The target was the Nose resistant-to-fluoxetine protein N-terminal domain-containing protein from Filarioidea, possibly a single domain of it.

Target sequence: MDYLWPTILNDINLPETVVEMCEITQRLPFTSNCRNGLAKIFCSLATFLDANWKECKLESVDYEQCVNCSRNKTNITRQTSWVVTWLDSLGKMPPAVSEGNYYWLGDYEQCSMLRQTGAFDGRYCRILLEIPDAKTHRHCPQLDTITIHFGLCAPSMCTTEEITQLSESQLTIFD

Starting nanobody, numbered sequentially along the chain: QVQLQESGGGLVQAGGSLRLSCAASGNIDSDYYNGWYRQAPGKEREFVAAIIIRDRTLYADSVKGRFTISRDNAKNTVYLQMNSLKPEDTAVYYCASGFGDYWGQGTQVTVSS

Folding the sequences together gives this model.
């Protein structure tokens, strides 16, 4: 138990992982406007986490440096906090999945609010994820798939095809 | 609101160098994402280079090894050093801040054969 937790923490640096996601967005084979929208999401998340990962400590610096550090942290957090709303808007596994609730729609209104306030030009999309329903041997075919409807607040400048390529799934845009 | 102003563009012979500057107004902390983009006539605006948090740098494959992005936070200024320029680098160069929310007006770079 103890070896697992320290090893996981040492191997996973959440701010660094999100910084790498921010970097990858500029290499995607999409239009520049779509890439910029994706970059805004992941680079804002990286910035939010980095600003909140380190503490401003009075013991380590003089008082003026501590106050300036705290003010910068507050300013950056205010500028990037919309990304928490973006995360909160994403589709999530609901209760009753085992009873057939495959509608993981997230929150359309949170995505809409980001657009209305101008924080992020997002468009709510429904991604269709098809998963095999049952495990059968080939000589006992059971051919149905389960379709999961997953809500995503995508950059409005990304086309349906770009979002589909990113997810490798069928996409339904929810107007 | 952040105001961005590019400078340093101009005409240069192939193989030459230019240094672009992007000065930002003091309304926003610009040290968490700064990028350079370019747009040739009739083409889409394309990514050139970015400097992000922790001073990590990104480059388009077409400019990697020739261009260097840097920033001076004391002067609130981002630079793009362009070496070994080619006629294909001819474009209007734009700086961006705030994850693409703020754009400059652009500076023309022309590389003659």
């Amino acid at each position: 138990m103890d070896y697992l937790w320290p090893t996981i923490l040492n191997d996973i640096n959440l701010p660094e992982t999100v910084v790498e996601m921010c970097e990858i967005t500029q290499r995607l084979p999409f239009t520049s406007n779509c890439r910029n929208g994706l970059a805004k999401i992941f680079c804002s998340l990286a910035t939010f986490l980095d600003a909140n990962w380190k503490e401003c400590k009075l013991e380590s610096v003089d008082y003026e440096q501590c106050v300036n550090c705290s003010r910068n942290k507050t300013n950056i957090t205010r500028q990037t906090s919309w990304v928490v709303t973006w995360l909160d808007s994403l589709g999530k596994m609901p209760p009753a999945v085992s009873e057939g609730n495959y509608y993981w729609l997230g929150d359309y209104e949170q995505c809409s609010m980001l657009r209305q306030t101008g924080a992020f030009d997002g468009r709510y999309c429904r991604i269709l994820l098809e998963i095999p329903d049952a495990k059968t041997h080939r000589h006992c075919p059971q051919l149905d798939t389960i379709t999961i409807h997953f809500g995503l607040c995508a950059p409005s400048m990304c086309t349906t095809e770009e979002i589909t390529q990113l997810s490798e799934s069928q996409l339904t845009i929810f107007d | 609101q952040v105001q961005l102003q590019e400078s340093g563009g101009g005409l240069v012979q192939a193989g030459g160098s230019l240094r672009l500057s992007c000065a930002a107004s003091g309304n926003i902390d610009s040290d968490y994402y700064n990028g350079w983009y370019r747009q040739a006539p009739g083409k889409e605006r394309e990514f050139v280079a970015a400097i992000i948090i922790r001073d990590r740098t990104l480059y388009a494959d077409s400019v990697k090894g020739r261009f260097t992005i840097s920033r001076d936070n004391a002067k609130n200024t981002v630079y793009l050093q362009m070496n070994s320029l080619k006629p294909e680098d001819t474009a209007v160069y734009y700086c961006a801040s705030g994850f693409g929310d703020y754009w400059g007006q652009g500076t023309q770079v022309t590389v003659s054969s």

All structures and binding effects described here were predicted by computation, not measured.

## Mutant Tyr32Ser/Leu58Gln

With Tyr32Ser/Leu58Gln, predicted affinity stayed about level with the starting design. In the binder's CDR1, Tyr32 had packed against target Thr47 and hydrogen-bonded to target Gln79, whereas serine only grazed Thr47. In CDR2, Gln58 kept the leucine's packing on target Glu23 and added hydrogen bonds to the backbone of Cys22 and Glu23. Binder Tyr33 also gained contact with target Cys43. Gains and losses may have cancelled, and the starting design remained the current lead.

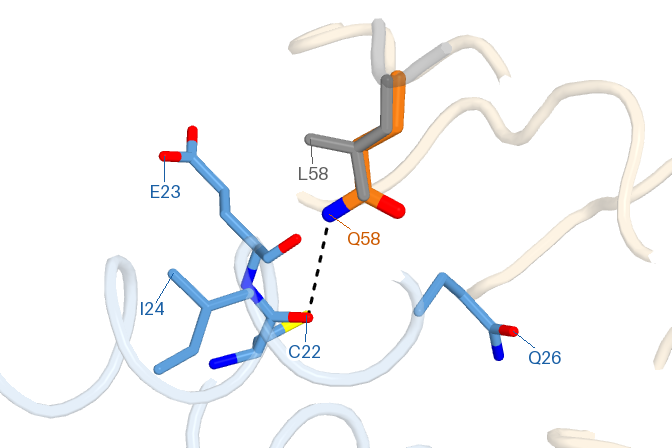
Leu58Gln beside target Cys22, Glu23 and Gln26, with the old side chain in gray, the new one in orange and target residues in blue. In every panel, a dashed line is a polar contact in that particular model; the text follows the consensus of the predictions, so the two can differ.

## Mutant Arg56Tyr

When Arg56Tyr was introduced into the current lead, modelled binding declined sharply. This CDR2 arginine had formed salt bridges with target Glu16 and Glu23 and rested against Val19. The mutant could not be placed reliably on the target, plausibly because a neutral ring cannot pair with those carboxylates. Arginine was retained.

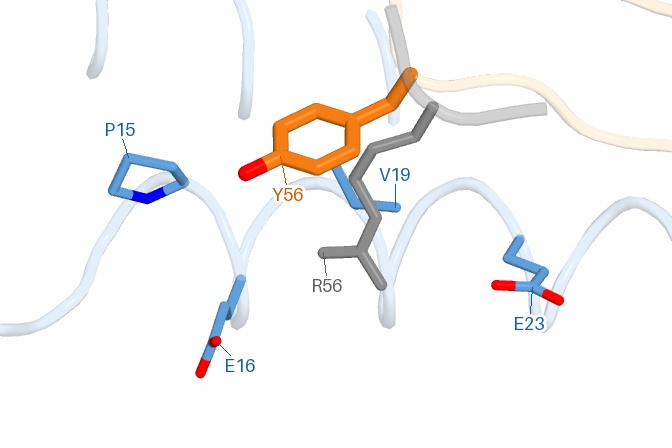
Arg56Tyr with target Glu16, Val19 and Glu23.

## Mutant Ile28Arg/Gly100Phe

Ile28Arg/Gly100Phe rendered the binder stickier toward the target in the prediction. CDR1 position 28 made no consistent contact before or after. In CDR3, phenylalanine packed against target Asn36 and Ala39, a helical surface that glycine had left uncovered. Binder Tyr33 and Tyr37 gained hydrogen bonds to target Gln26, and Tyr33 packed on Cys43. The added ring was the likelier contributor, although the swaps were not tested separately. Both entered the current lead.

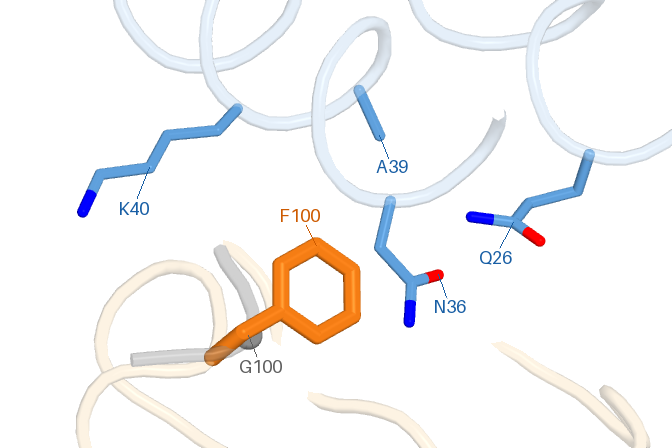
Gly100Phe with target Gln26, Asn36, Ala39 and Lys40.

## Mutant Arg54Asp

In the case of Arg54Asp, affinity was predicted to decrease. The CDR2 arginine had paired with target Glu16 and Asp50. Aspartate found a salt bridge with target Lys54 but put a negative charge close to Asp50. The repulsion and lost pairings probably outweighed the new bridge, and the swap was dropped.

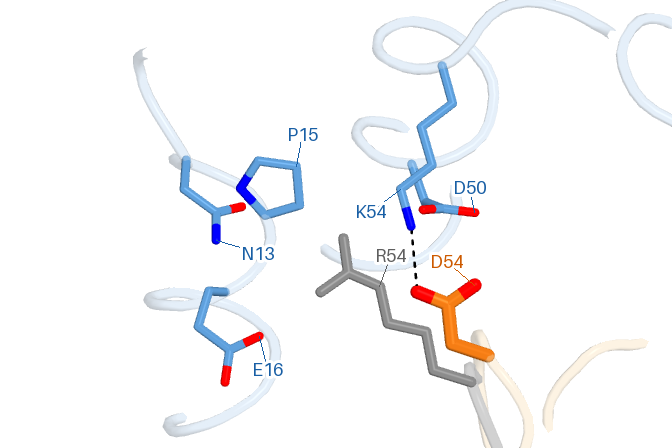
Arg54Asp with target Glu16, Asp50 and Lys54.

## Mutant Ile52Leu/Phe100Gly

Once Ile52Leu/Phe100Gly was made in the current lead, computed binding weakened. Leucine at CDR2 position 52 packed on target Cys22 as isoleucine had, but glycine gave up the ring's contacts with target Asn36 and Ala39. Binder Tyr33 lost target Gln26 and Cys43, while binder Tyr32 exchanged target Ile76 for Thr80. This pattern supported a role for Phe100 without excluding an effect of the leucine. Neither swap was kept.

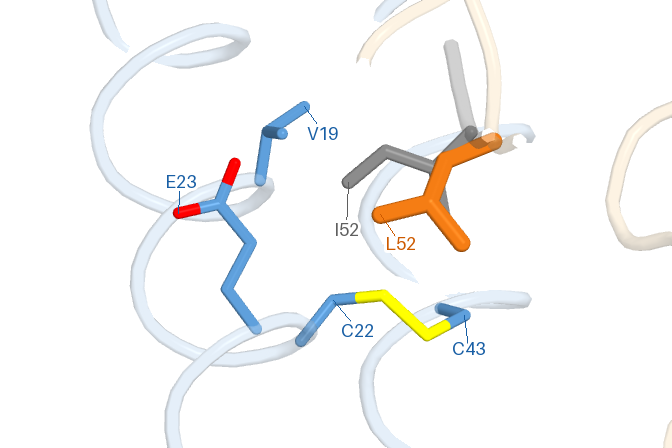
Ile52Leu with target Val19, Cys22, Glu23 and Cys43.

## Mutant Tyr32Asp/Leu58Tyr

Tyr32Asp/Leu58Tyr left the modelled binder far less sticky, with no dependable bound structure. In the current lead, binder Tyr32 lay against target Thr47 and Ile76, and binder Leu58 against target Glu23. A carboxylate may have suited the partly nonpolar Thr47 and Ile76 surface poorly, or tyrosine may have been too bulky at 58. The causes could not be separated, and the mutant was discarded.

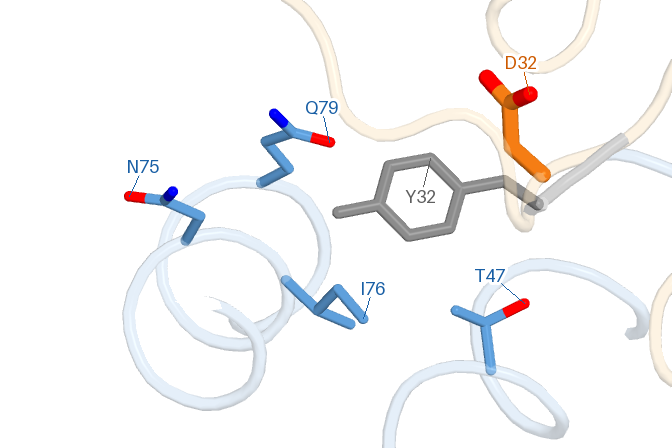
Tyr32Asp with target Thr47, Asn75, Ile76 and Gln79.

## Mutant Ile53Leu/Arg56Leu/Phe100Leu

With Ile53Leu/Arg56Leu/Phe100Leu, expected affinity fell steeply, and the binder's placement became uncertain. CDR2 residue Ile53 had packed on target Val19, Ala46, Thr47 and Asp50. The swaps reshaped that side chain, removed the charge that paired with target Glu16 and Glu23, and replaced the ring over target Asn36 and Ala39. Losing Arg56 might have sufficed, given the Arg56Tyr result. The current lead was unchanged.

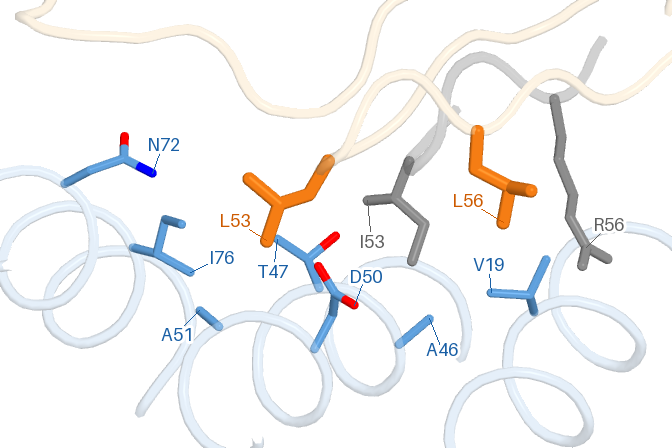
Ile53Leu/Arg56Leu with target Val19, Ala46, Thr47 and Asp50.

## Mutant Phe100Tyr

When Phe100Tyr was introduced, predicted binding declined. Tyrosine preserved the packing on target Asn36 and Ala39 and added a hydrogen bond to target Gln26, but binder Arg54 lost its salt bridge to target Glu16. The local contacts did not explain the decline, though accommodating the hydroxyl may have shifted the binder. Phenylalanine stayed.

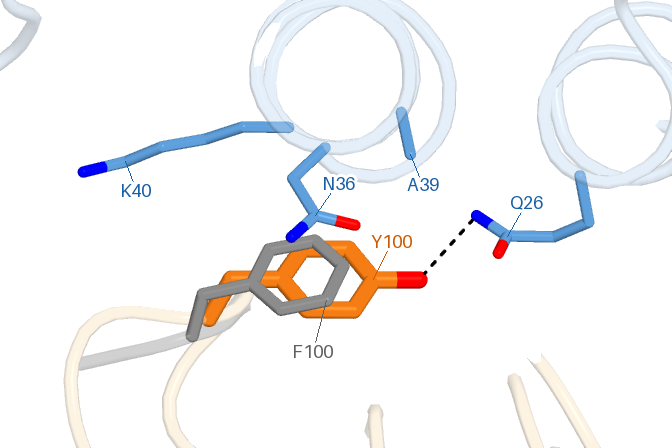
Phe100Tyr with target Gln26, Asn36, Ala39 and Lys40.

## Mutant Arg56His

Arg56His made the binder less sticky in the model. Histidine still touched target Val19 but formed neither of the salt bridges to Glu16 and Glu23, consistent with a shorter, mostly uncharged side chain. Other losses followed: binder Arg54 with target Glu16, binder Ile52 with target Cys22, and the hydrogen bond from binder Tyr37 to target Asn36. The swap was not adopted.

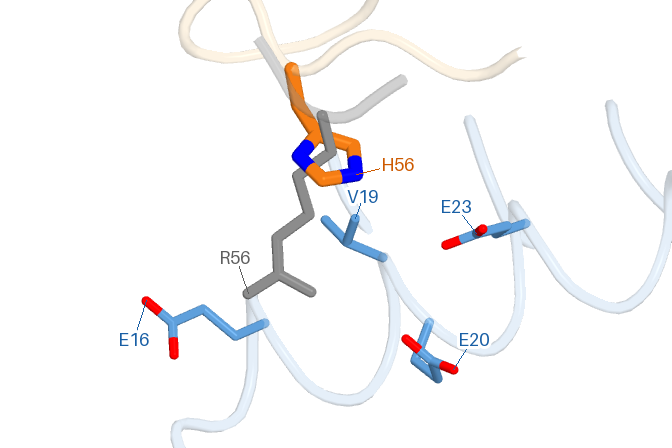
Arg56His with target Glu16, Val19 and Glu23.

## Mutant Ile53Gly/Phe99Asn/Phe100Gly

For Ile53Gly/Phe99Asn/Phe100Gly, computed affinity dropped heavily, and no credible binding arrangement emerged. CDR3 residue Phe99 had covered target Lys40, Cys43 and Ser44. Replacing it with a small polar residue while removing the side chains at 53 and 100 probably stripped away too much nonpolar packing. No single swap could be held responsible, and none was carried forward.

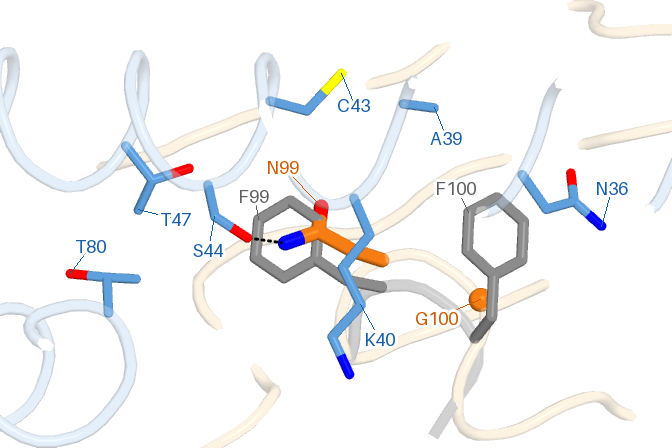
Phe99Asn/Phe100Gly with target Asn36, Ala39, Lys40, Cys43 and Ser44.

## Mutant Ile53Tyr

When Ile53Tyr was placed in the current lead, modelled binding improved. Tyrosine kept the contacts with target Thr47 and Asp50 and traded Val19 and Ala46 for Ala51 and Ile76, suggesting that the longer ring spanned the helical surface better.

The wider interface also rearranged. Binder Tyr32 exchanged target Thr47 for Asn75, and framework residues Glu44 and Arg45 gained hydrogen bonds to target Ser32 and Arg35, respectively, the latter through the binder's backbone. Binder Ile52 lost target Cys22, and binder Tyr37 lost its hydrogen bond to target Asn36. This mutant became the current lead.

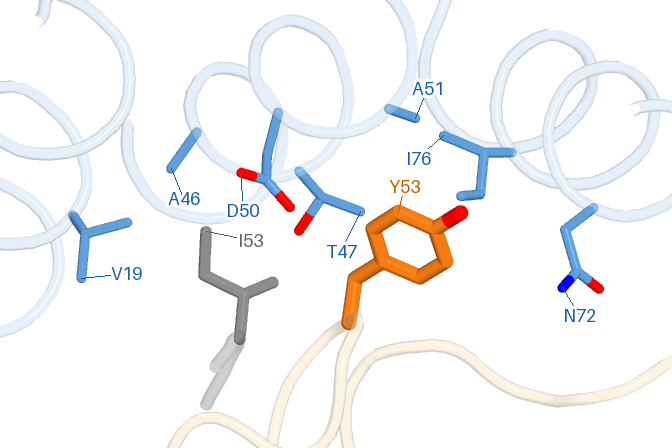
Ile53Tyr with target Val19, Ala46, Thr47, Asp50, Ala51 and Ile76.

## Mutant Arg56Met

Arg56Met rendered the binder much less sticky by prediction. In the current lead, Arg56 paired with target Glu16, whereas methionine only packed on Val19. Binder Arg54 came near the like-charged target Lys54, and binder Tyr32 and Tyr33 lost hydrogen bonds to target Asn72 and Gln26, respectively, although binder Phe99 gained contact with target Lys40. A long, flexible side chain apparently could not substitute for the positive charge, so arginine remained.

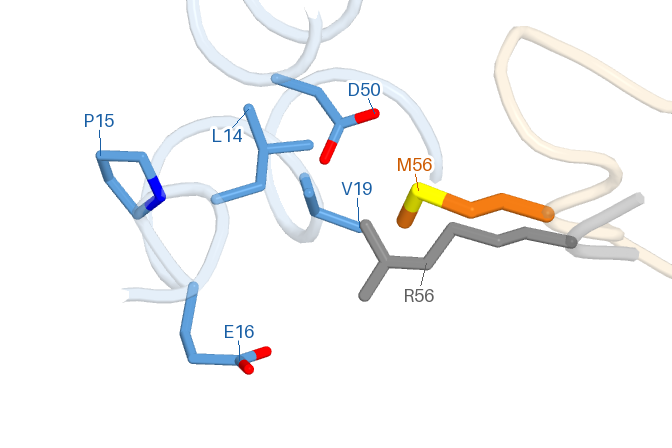
Arg56Met with target Glu16, Val19 and Asp50.

## Mutant Tyr32Arg/Tyr33Phe

With Tyr32Arg/Tyr33Phe, affinity was predicted to decrease greatly. Binder Tyr32 had hydrogen-bonded to target Asn72 and packed on Asn72, Asn75, Ile76 and Gln79, of which arginine retained only Gln79. Phe33 stayed on target Cys43 but lacked the hydroxyl that had bonded to Gln26. Binder Asp29 also lost its salt bridge to target Arg78, and binder Glu44 its hydrogen bonds to target Ser32. Either swap could have driven the decline, and both were set aside.

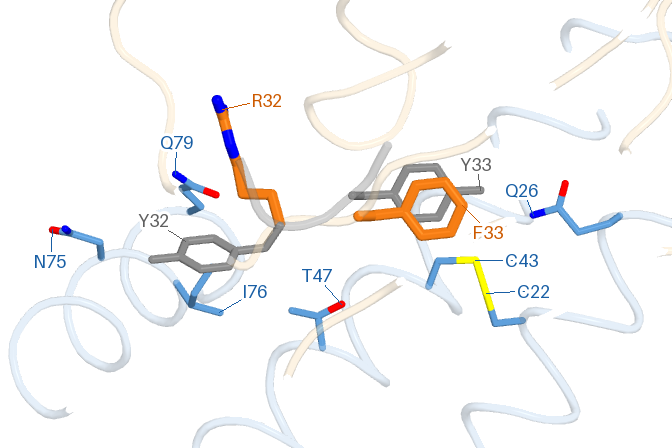
Tyr32Arg/Tyr33Phe with target Gln26, Cys43, Asn75, Ile76 and Gln79.

## Mutant Tyr32Gly/Phe100Leu

On introduction of Tyr32Gly/Phe100Leu, computed binding weakened. Glycine replaced the tyrosine's broad contact with a faint touch on target Ile76. Leucine reached only target Asn36, where phenylalanine had also covered Ala39 and Lys40. Reduced packing at either or both sites was the likely cause, and the current lead stood.

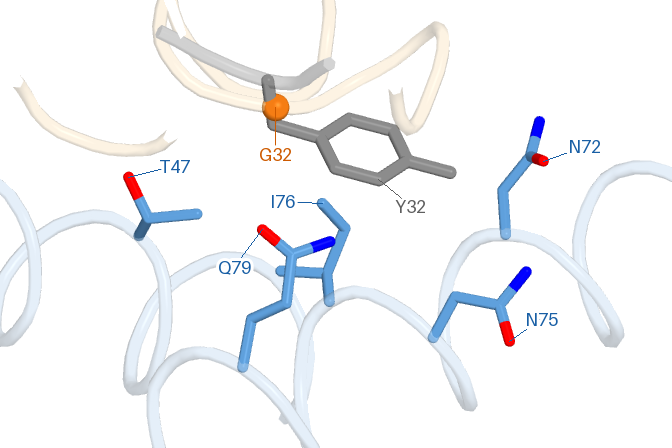
Tyr32Gly with target Asn72, Asn75, Ile76 and Gln79.

## Mutant Asp29Glu/Tyr32Phe/Ile52Leu

Asp29Glu/Tyr32Phe/Ile52Leu made the binder stickier in the prediction. Glu29 in CDR1 preserved the salt bridge to target Arg78. Phe32 kept the packing on target Asn72, Asn75, Ile76 and Gln79 without the hydrogen bond to Asn72. Leu52 lightly brushed target Cys22, whereas isoleucine had packed on Val19, and framework Trp103 gained contact with target Asn36. These modest shifts did not clearly explain the gain or assign it to one swap. All three were kept.

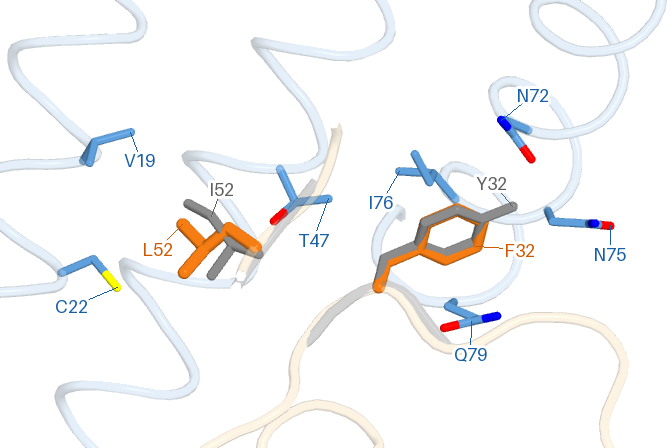
Tyr32Phe/Ile52Leu with target Val19, Cys22, Asn72, Asn75, Ile76 and Gln79.

## Final design and target preferences

The best design overall carried Ile28Arg/Asp29Glu/Tyr32Phe/Ile52Leu/Ile53Tyr/Gly100Phe. It was predicted to bind far better than the starting nanobody, with a confidently modelled interface.

Final sequence: QVQLQESGGGLVQAGGSLRLSCAASGNRESDFYNGWYRQAPGKEREFVAAILYRDRTLYADSVKGRFTISRDNAKNTVYLQMNSLKPEDTAVYYCASGFFDYWGQGTQVTVSS

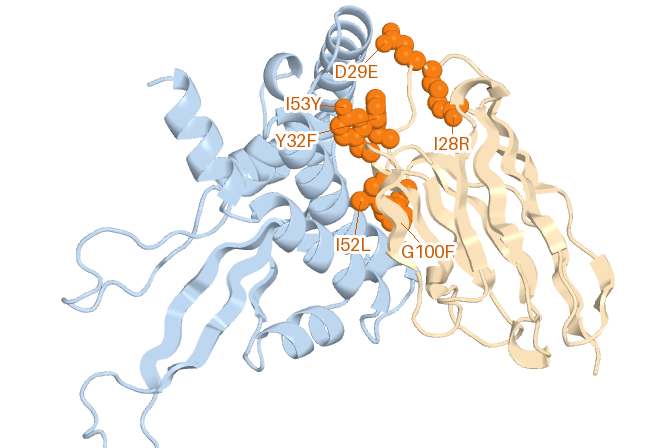
The whole final complex, with the target in pale blue, the binder in pale orange and side chains that differ from the start as orange spheres.

The predictions favored aromatic packing across this largely helical site. Binder Tyr53, the only swap shown to help on its own, covered target Asp50, Ala51, Asn72 and Ile76. Binder Phe32 lay on target Asn72, Asn75, Ile76 and Gln79, where the ring appeared more important than a hydroxyl, although an early mutant containing serine had been tolerated. In CDR3, Phe99 covered target Cys43, Ser44, Thr47 and Thr80, while Phe100 covered Asn36, Ala39 and Lys40.

They also favored complementary charges, most clearly binder Arg56 facing target Glu16 and binder Arg54, which finally paired with target Asp50 and Glu59. Binder Glu29 and Asp101 paired with target Arg78 and Lys40, respectively, and binder Tyr33 and Tyr37 hydrogen-bonded to target Gln26, though these contacts were not tested individually.

The changes to avoid, according to the predictions, were a neutral residue at binder position 56, aspartate at 54 and tyrosine at 100. Combinations that removed the rings at 99 or 100, or put a charge at 32, were also disfavored.